The target was an M48 family metallopeptidase from Actinomycetota, possibly a single domain of the protein.

Target sequence: MGRSRATRTVERRPATDGRPELELVRSTRRRRSASAQARDGRLVVQLPAGLPAAEEERLIAGLVTKVTDRLRSKVLDDEGLLVRAAALADRYVDGVRPVSVTWSSRMAKRYGSCSYAAGTIRISNRLAGAPDYVIDSVLVHELAHLVEHDHGPAFKRIVARYPHEERARAFLAGLEFAEQRGVLPDPASD

Starting minibinder, 64 residues: MLTEEEREELKRLLRLVKEKGGSIAELEPDEENPDWVPLIIFQEKDNEITIHLFLLKKSELEEI

Structure prediction before any mutation:
Amino acid sequence: MGRSRATRTVERRPATDGRPELELVRSTRRRRSASAQARDGRLVVQLPAGLPAAEEERLIAGLVTKVTDRLRSKVLDDEGLLVRAAALADRYVDGVRPVSVTWSSRMAKRYGSCSYAAGTIRISNRLAGAPDYVIDSVLVHELAHLVEHDHGPAFKRIVARYPHEERARAFLAGLEFAEQRGVLPDPASD
Amino acid sequence: MLTEEEREELKRLLRLVKEKGGSIAELEPDEENPDWVPLIIFQEKDNEITIHLFLLKKSELEEI
């Protein structure tokens, strides 16, 4: 009955280029456990109160890395691409369904490709880490090829349904320019 | 050692992962703390991912 009152403190750390905003919740109720959860663009980390500073920072960094890696893996796997492509097709491409959507390291001149006969879509690994609106633009483009083989008026009308087409095209043009000038890592580079 | 509250939470999470999905990773002990085993539970619910870390003695791990 006469136990000590639990103590809980909150510290916020602003986002950096390599890390989202953190909310650190220190609690005397924790002794040998911690947790981290991505929420609304920030990471909420719960940890024991009173850890030595070096140990605390190592724990925080480790949890942040694991959450970030798990979130990235979820977004980037082939199953996630297929689910994402299906949602885009429902919204913009008349509900068409590819057989598969996969990442590929073997595209030199394009960021995406479609095999109409096989119903398969491939997205270049060079887009890993690009904003979602860019990846979605490429997916919509390749989904449109399941309906229209060439880049004629019908194809262009489908692609125009995607509201971020112009901005995505500008991003891709910038990426291609940077790759040609060697600003970004080049796999063929010495 | 885990507190009683932490032990009950660990048992709850293990049951949830078994029933609802998720994953569990048992890490190698740090060389400086060989008797302590880090256990990581990845819990996924409603497209949210939570990572839980528990630092267990081997005897606690055997009870689970």

The target's site comprised an arginine-rich loop (R29 to R32), a strand (S33 to A38) and a neighboring helix bearing K66, V67, R70, L71 and K74. All structures and outcomes here were computed, not measured. Each variant was made from, and compared with, the best design so far, called the template.

## Variant 1

The mutations were M to F at position 1, which grazed target R31 and R32, and I to A at position 49, which packed against target R70, L71 and K74. The variant was predicted to bind more weakly. F1 hydrogen-bonded through the backbone to target R31, but A49 only brushed the target strand, probably too short to reach the helix.

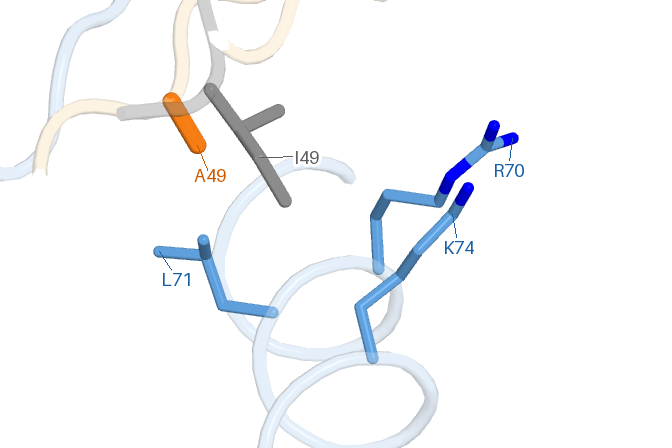
I to A at position 49, with the old side chain gray, the new one orange, and target R70, L71 and K74 blue. Each close-up shows one of several predicted models, with close polar atoms joined by dashes; the description keeps to bonds found in a majority of the models.

## Variant 2

T to W at position 3 replaced a contact with target R31. E to W at position 6 replaced a residue that lay against target R30 to S33, hydrogen-bonding to the backbone of R31 to S33 and to the serine itself. A large predicted loss followed. The pose shifted, W3 found no steady partner, and W6 only packed on target R32. An indole presumably could not replace the carboxylate's hydrogen bonds.

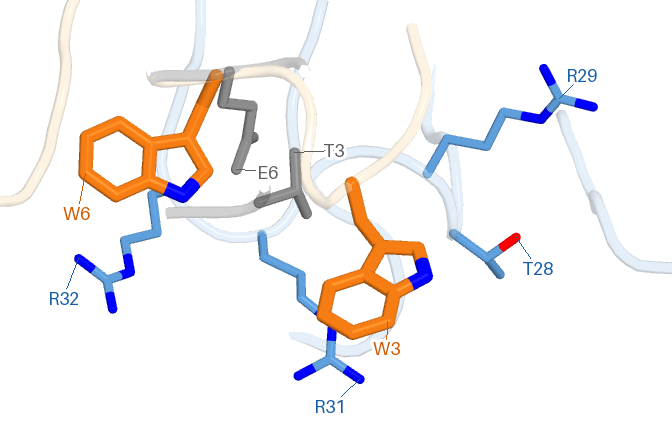
T to W at position 3 and E to W at position 6, near target R29, R31 and R32.

## Variant 3

F to I at position 54 and L to V at position 55 altered residues resting on target S33 and R32, respectively; L55 also paired backbones with R32. Predicted binding was far worse. No reliable pose emerged, leaving the cause uncertain, though both smaller, beta-branched side chains may have fitted poorly.

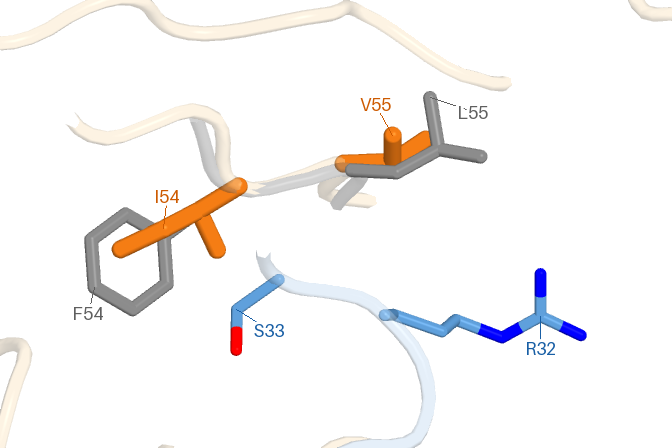
F to I at position 54 and L to V at position 55, laid onto the template's pose by target R32 and S33.

## Variant 4

This variant made E to Q at position 6, which gripped the target loop, and E to Q at position 48, which hydrogen-bonded to target Q37. The modelled interaction got much weaker. In a shifted pose, Q48 kept its bond, whereas Q6 merely grazed the loop and binder E5 lost its salt bridge to target R29. Glutamine has nearly glutamate's shape, so charge probably mattered at position 6.

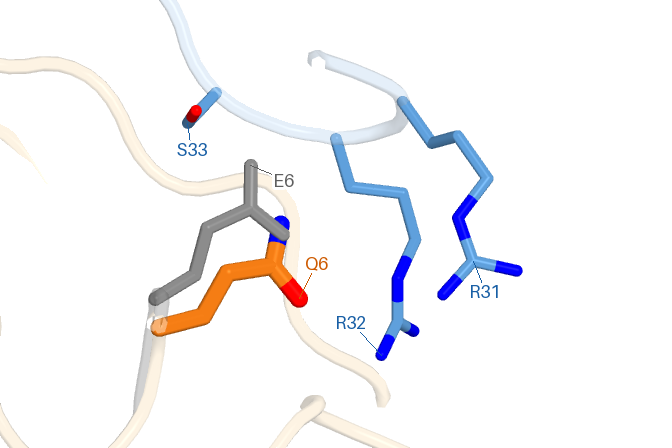
E to Q at position 6, beside target R31, R32 and S33.

## Variant 5

E to D at position 5 shortened the salt-bridge partner of target R29, while I to E at position 49 put a charge where isoleucine packed on the target helix. The pair was predicted to impair binding. D5 kept its bridge and E49 formed one with target R70, but the pose moved and binder E44 lost its bridge to target K74. Ion pairing apparently did not replace nonpolar packing.

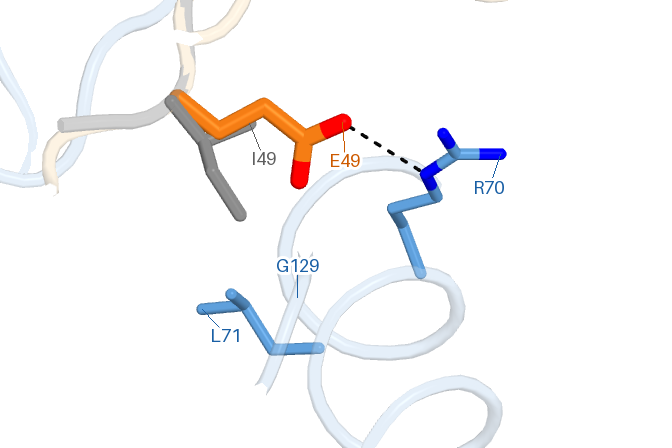
I to E at position 49, with target R70 and L71.

## Variant 6

Here I to D at position 49, facing target R70, L71 and K74, accompanied T to Y at position 50, which rested on target Q37. The variant was predicted to bind far more weakly. Y50 still packed on that glutamine. D49 contacted and salt-bridged target K74 but no longer packed on R70 or L71, the likelier source of the loss.

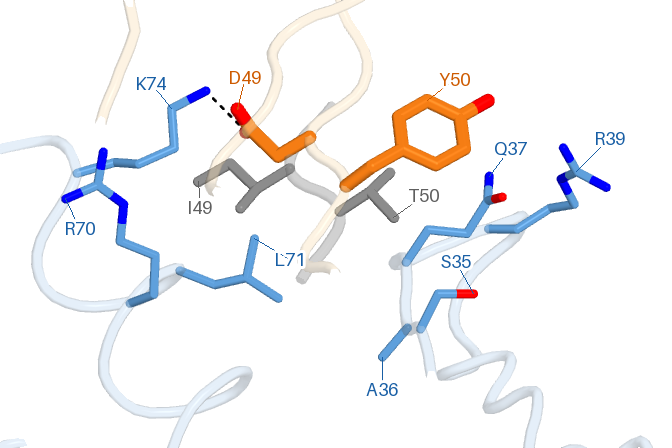
I to D at position 49 and T to Y at position 50, near target Q37, R70, L71 and K74.

## Variant 7

E to T at position 6 and L to D at position 55 changed two residues that hydrogen-bonded to the backbone of target R32 and packed against it. The result was a large predicted loss. With no trustworthy pose, neither mutation could be singled out.

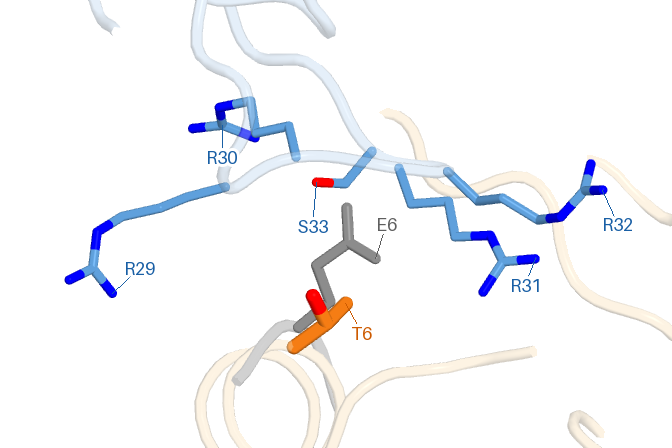
E to T at position 6, overlaid on the template's pose beside target R29 to S33.

## Variant 8

The mutations were T to D at position 3, which packed on target R31, and H to V at position 52, which lightly touched target A34 and S35. They were predicted to impair binding severely. The binder could not be placed reliably, and the modest original contacts did not explain why.

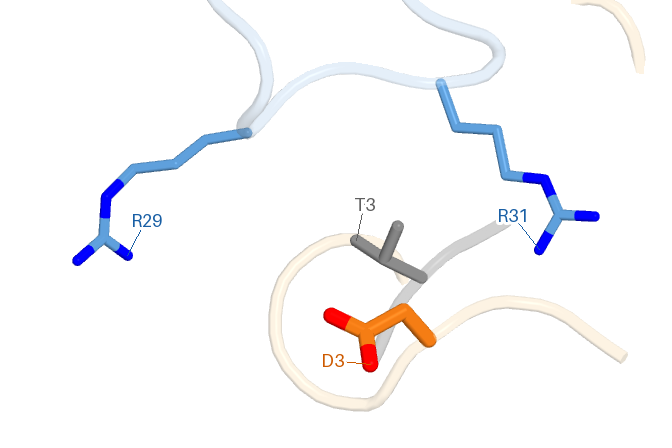
T to D at position 3, overlaid on the template's pose near target R29 and R31.

## Variant 9

E to H at position 6, in the target loop's hydrogen-bond network, came with I to L at position 40, against target K66. The variant was predicted to bind much worse. L40 preserved its contact, but H6 only brushed target R29, which lost its salt bridge to binder E5. The missing carboxylate was again the likely cause.

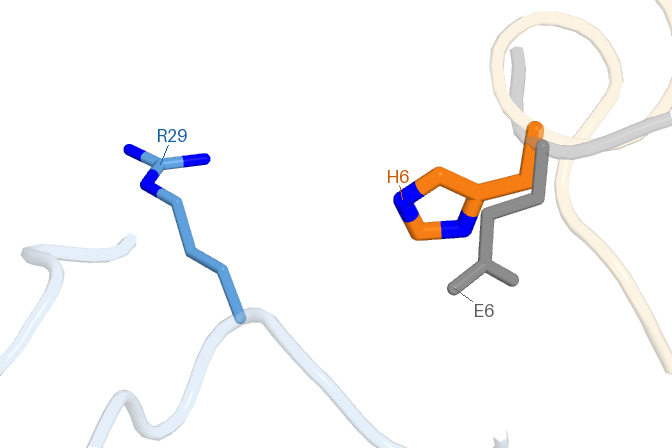
E to H at position 6, near target R29.

## Variant 10

E to Q at position 44 neutralized the salt-bridge partner of target K74, and L to G at position 55 removed the side chain lying on target R32. The modelled interaction weakened sharply. No dependable pose was found; lost charge, lost packing or glycine's flexibility could each have contributed.

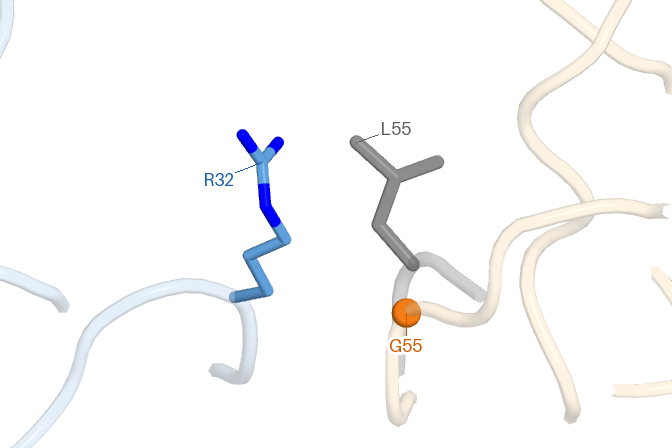
L to G at position 55, overlaid on the template's pose at target R32.

## Variant 11

T to Y at position 50, against target Q37, was combined with L to N at position 55, against target R32. This gave a predicted loss. Y50 kept its packing and added a hydrogen bond to target Q37. N55 retained the backbone pairing but not the packing, suggesting that leucine's nonpolar side chain contributed too.

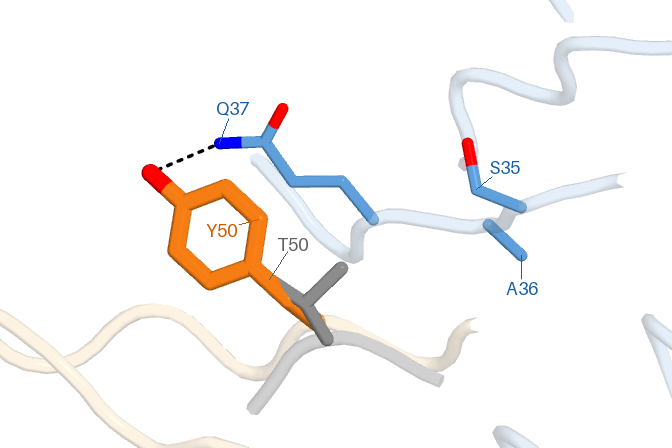
T to Y at position 50, beside target S35, A36 and Q37.

## Variant 12

The mutations were M to S at position 1, which grazed target R31 and R32, and E to V at position 26, which had no steady target contact. The variant was predicted to bind more tightly and became the template. In a shifted pose, S1 hydrogen-bonded through the backbone to target R31, binder E44 gained packing on target K74, and V26 stayed off the interface. The new contacts may have helped, although weaker variants had also formed that bond, and neither mutation was tested alone.

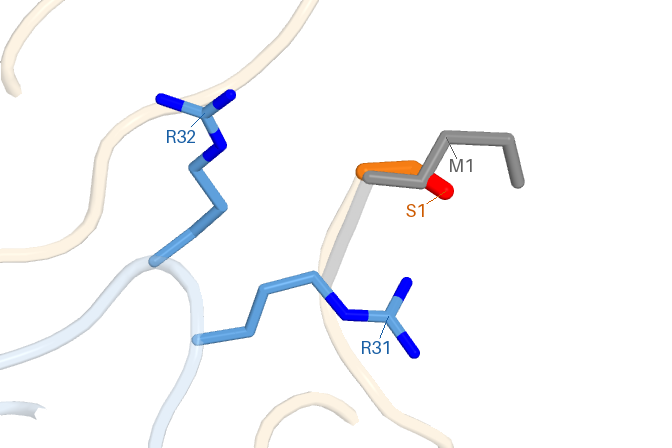
M to S at position 1, near target R31 and R32.

## Variant 13

E to F at position 6 replaced the glutamate on the target loop. I to M at position 51 altered a residue that paired backbones with target A36 and packed on K66 and V67. Binding was predicted to be worse. M51 kept those contacts and reached target L63, but F6 only packed on target R32, and binder S1, L2 and T3 lost their loop contacts. E6 had probably helped hold that whole end in place.

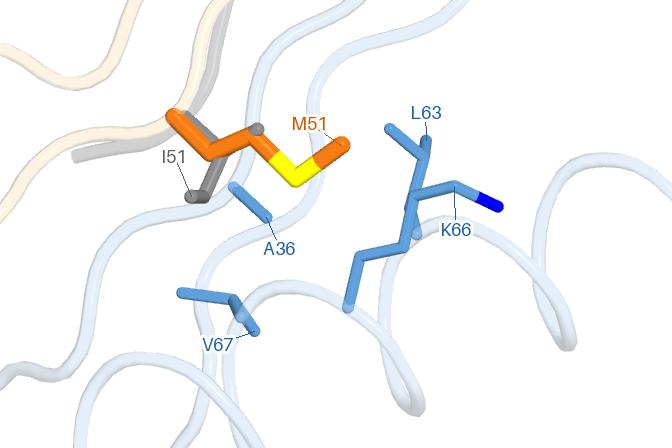
I to M at position 51, with target A36, L63, K66 and V67.

## Variant 14

I to V at position 51, against target K66 and V67, came with L to A at position 53, whose backbone paired with target A34. Predicted binding was essentially unchanged, and the template stayed. Both residues kept their contacts, while binder E44 switched its salt bridge from target K74 to R70. Position 53 seemed to work mainly through its backbone.

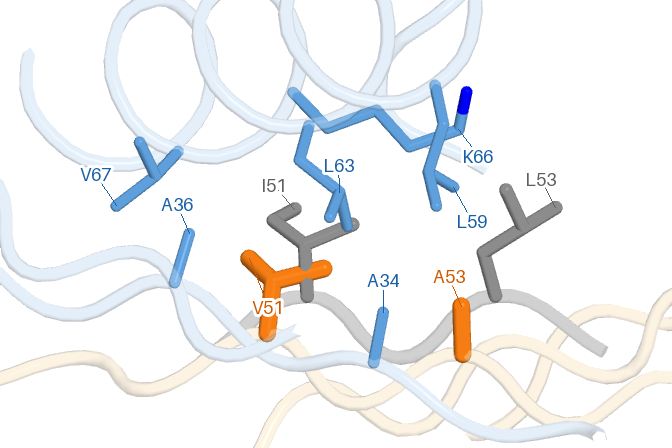
I to V at position 51 and L to A at position 53, near target A34, A36, K66 and V67.

## Variant 15

I to F at position 24, which had no steady target contact, was paired with I to V at position 51, on target A36, K66 and V67. A predicted gain made this the new template. F24 stayed off the interface and V51 kept the same partners, so the contacts did not explain the gain.

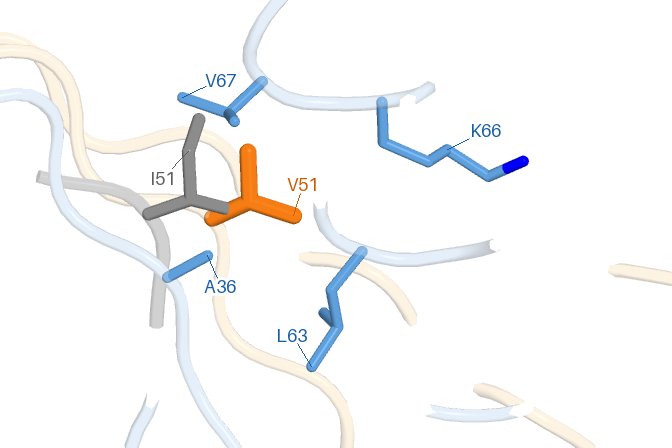
I to V at position 51, with target A36, L63, K66 and V67.

## Variant 16

E to D at position 6 shortened the side chain spanning target R30 to S33, and I to E at position 49 changed the residue packed on target R70 and L71. The modelled interaction became far weaker. E49 kept that packing, salt-bridged target R70 and paired backbones with target A38. However, the pose shifted, binder D46 lost its salt bridge to target R106, and D6 retained only a hydrogen bond to target S33. Position 6 apparently needed reach as well as charge.

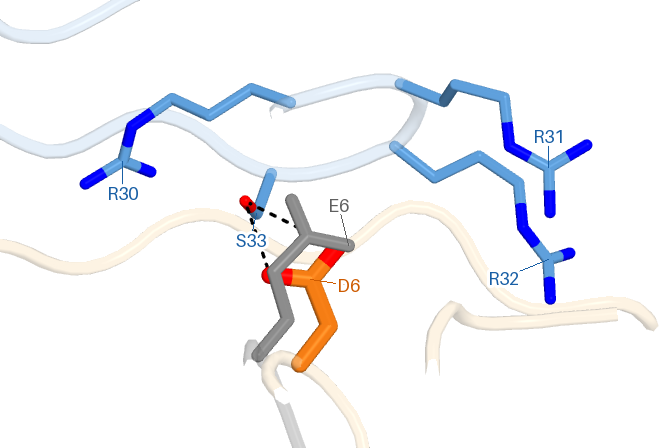
E to D at position 6, beside target R30 to S33.

## What the predictions favored

The best design was variant 15, predicted to bind better than the start through a confidently modelled interface. It carried M to S at position 1, I to F at position 24, E to V at position 26 and I to V at position 51.

Final sequence: SLTEEEREELKRLLRLVKEKGGSFAVLEPDEENPDWVPLIIFQEKDNEITVHLFLLKKSELEEI

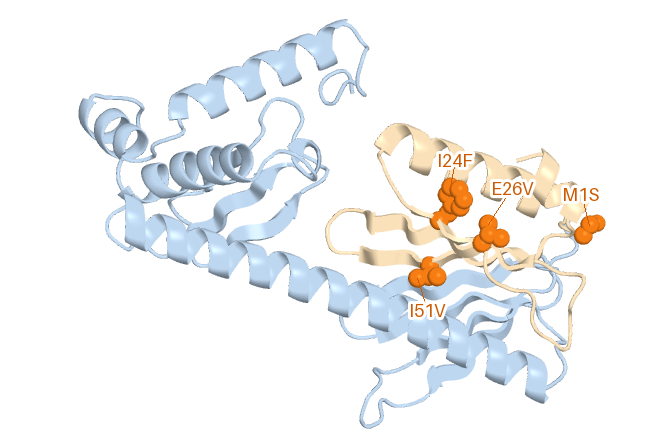
The final complex, with the target pale blue, the binder pale orange and the side chains changed from the start as orange spheres.

The predictions favored a binder strand whose positions 51, 53 and 55 paired backbones with target A36, A34 and R32. They favored glutamate at position 6, long and charged enough to hydrogen-bond along the target loop, isoleucine at 49 against target R70 and L71, and leucine at 55 against target R32. Position 51 accepted isoleucine or valine, and 53 appeared to tolerate alanine. Around these, binder I40 and F42 packed on the target helix, while E5, E32, E44 and D46 salt-bridged target R29, R58, K74 and R106, respectively.

Mutations always came in pairs, so single-position lessons remained inferences. Still, every variant replacing binder E6, I49 or L55 was predicted to bind worse. The predictions argued against shortening or neutralizing E6, and against trading nonpolar packing at 49 or 55 for an acid, however positively charged the target's site.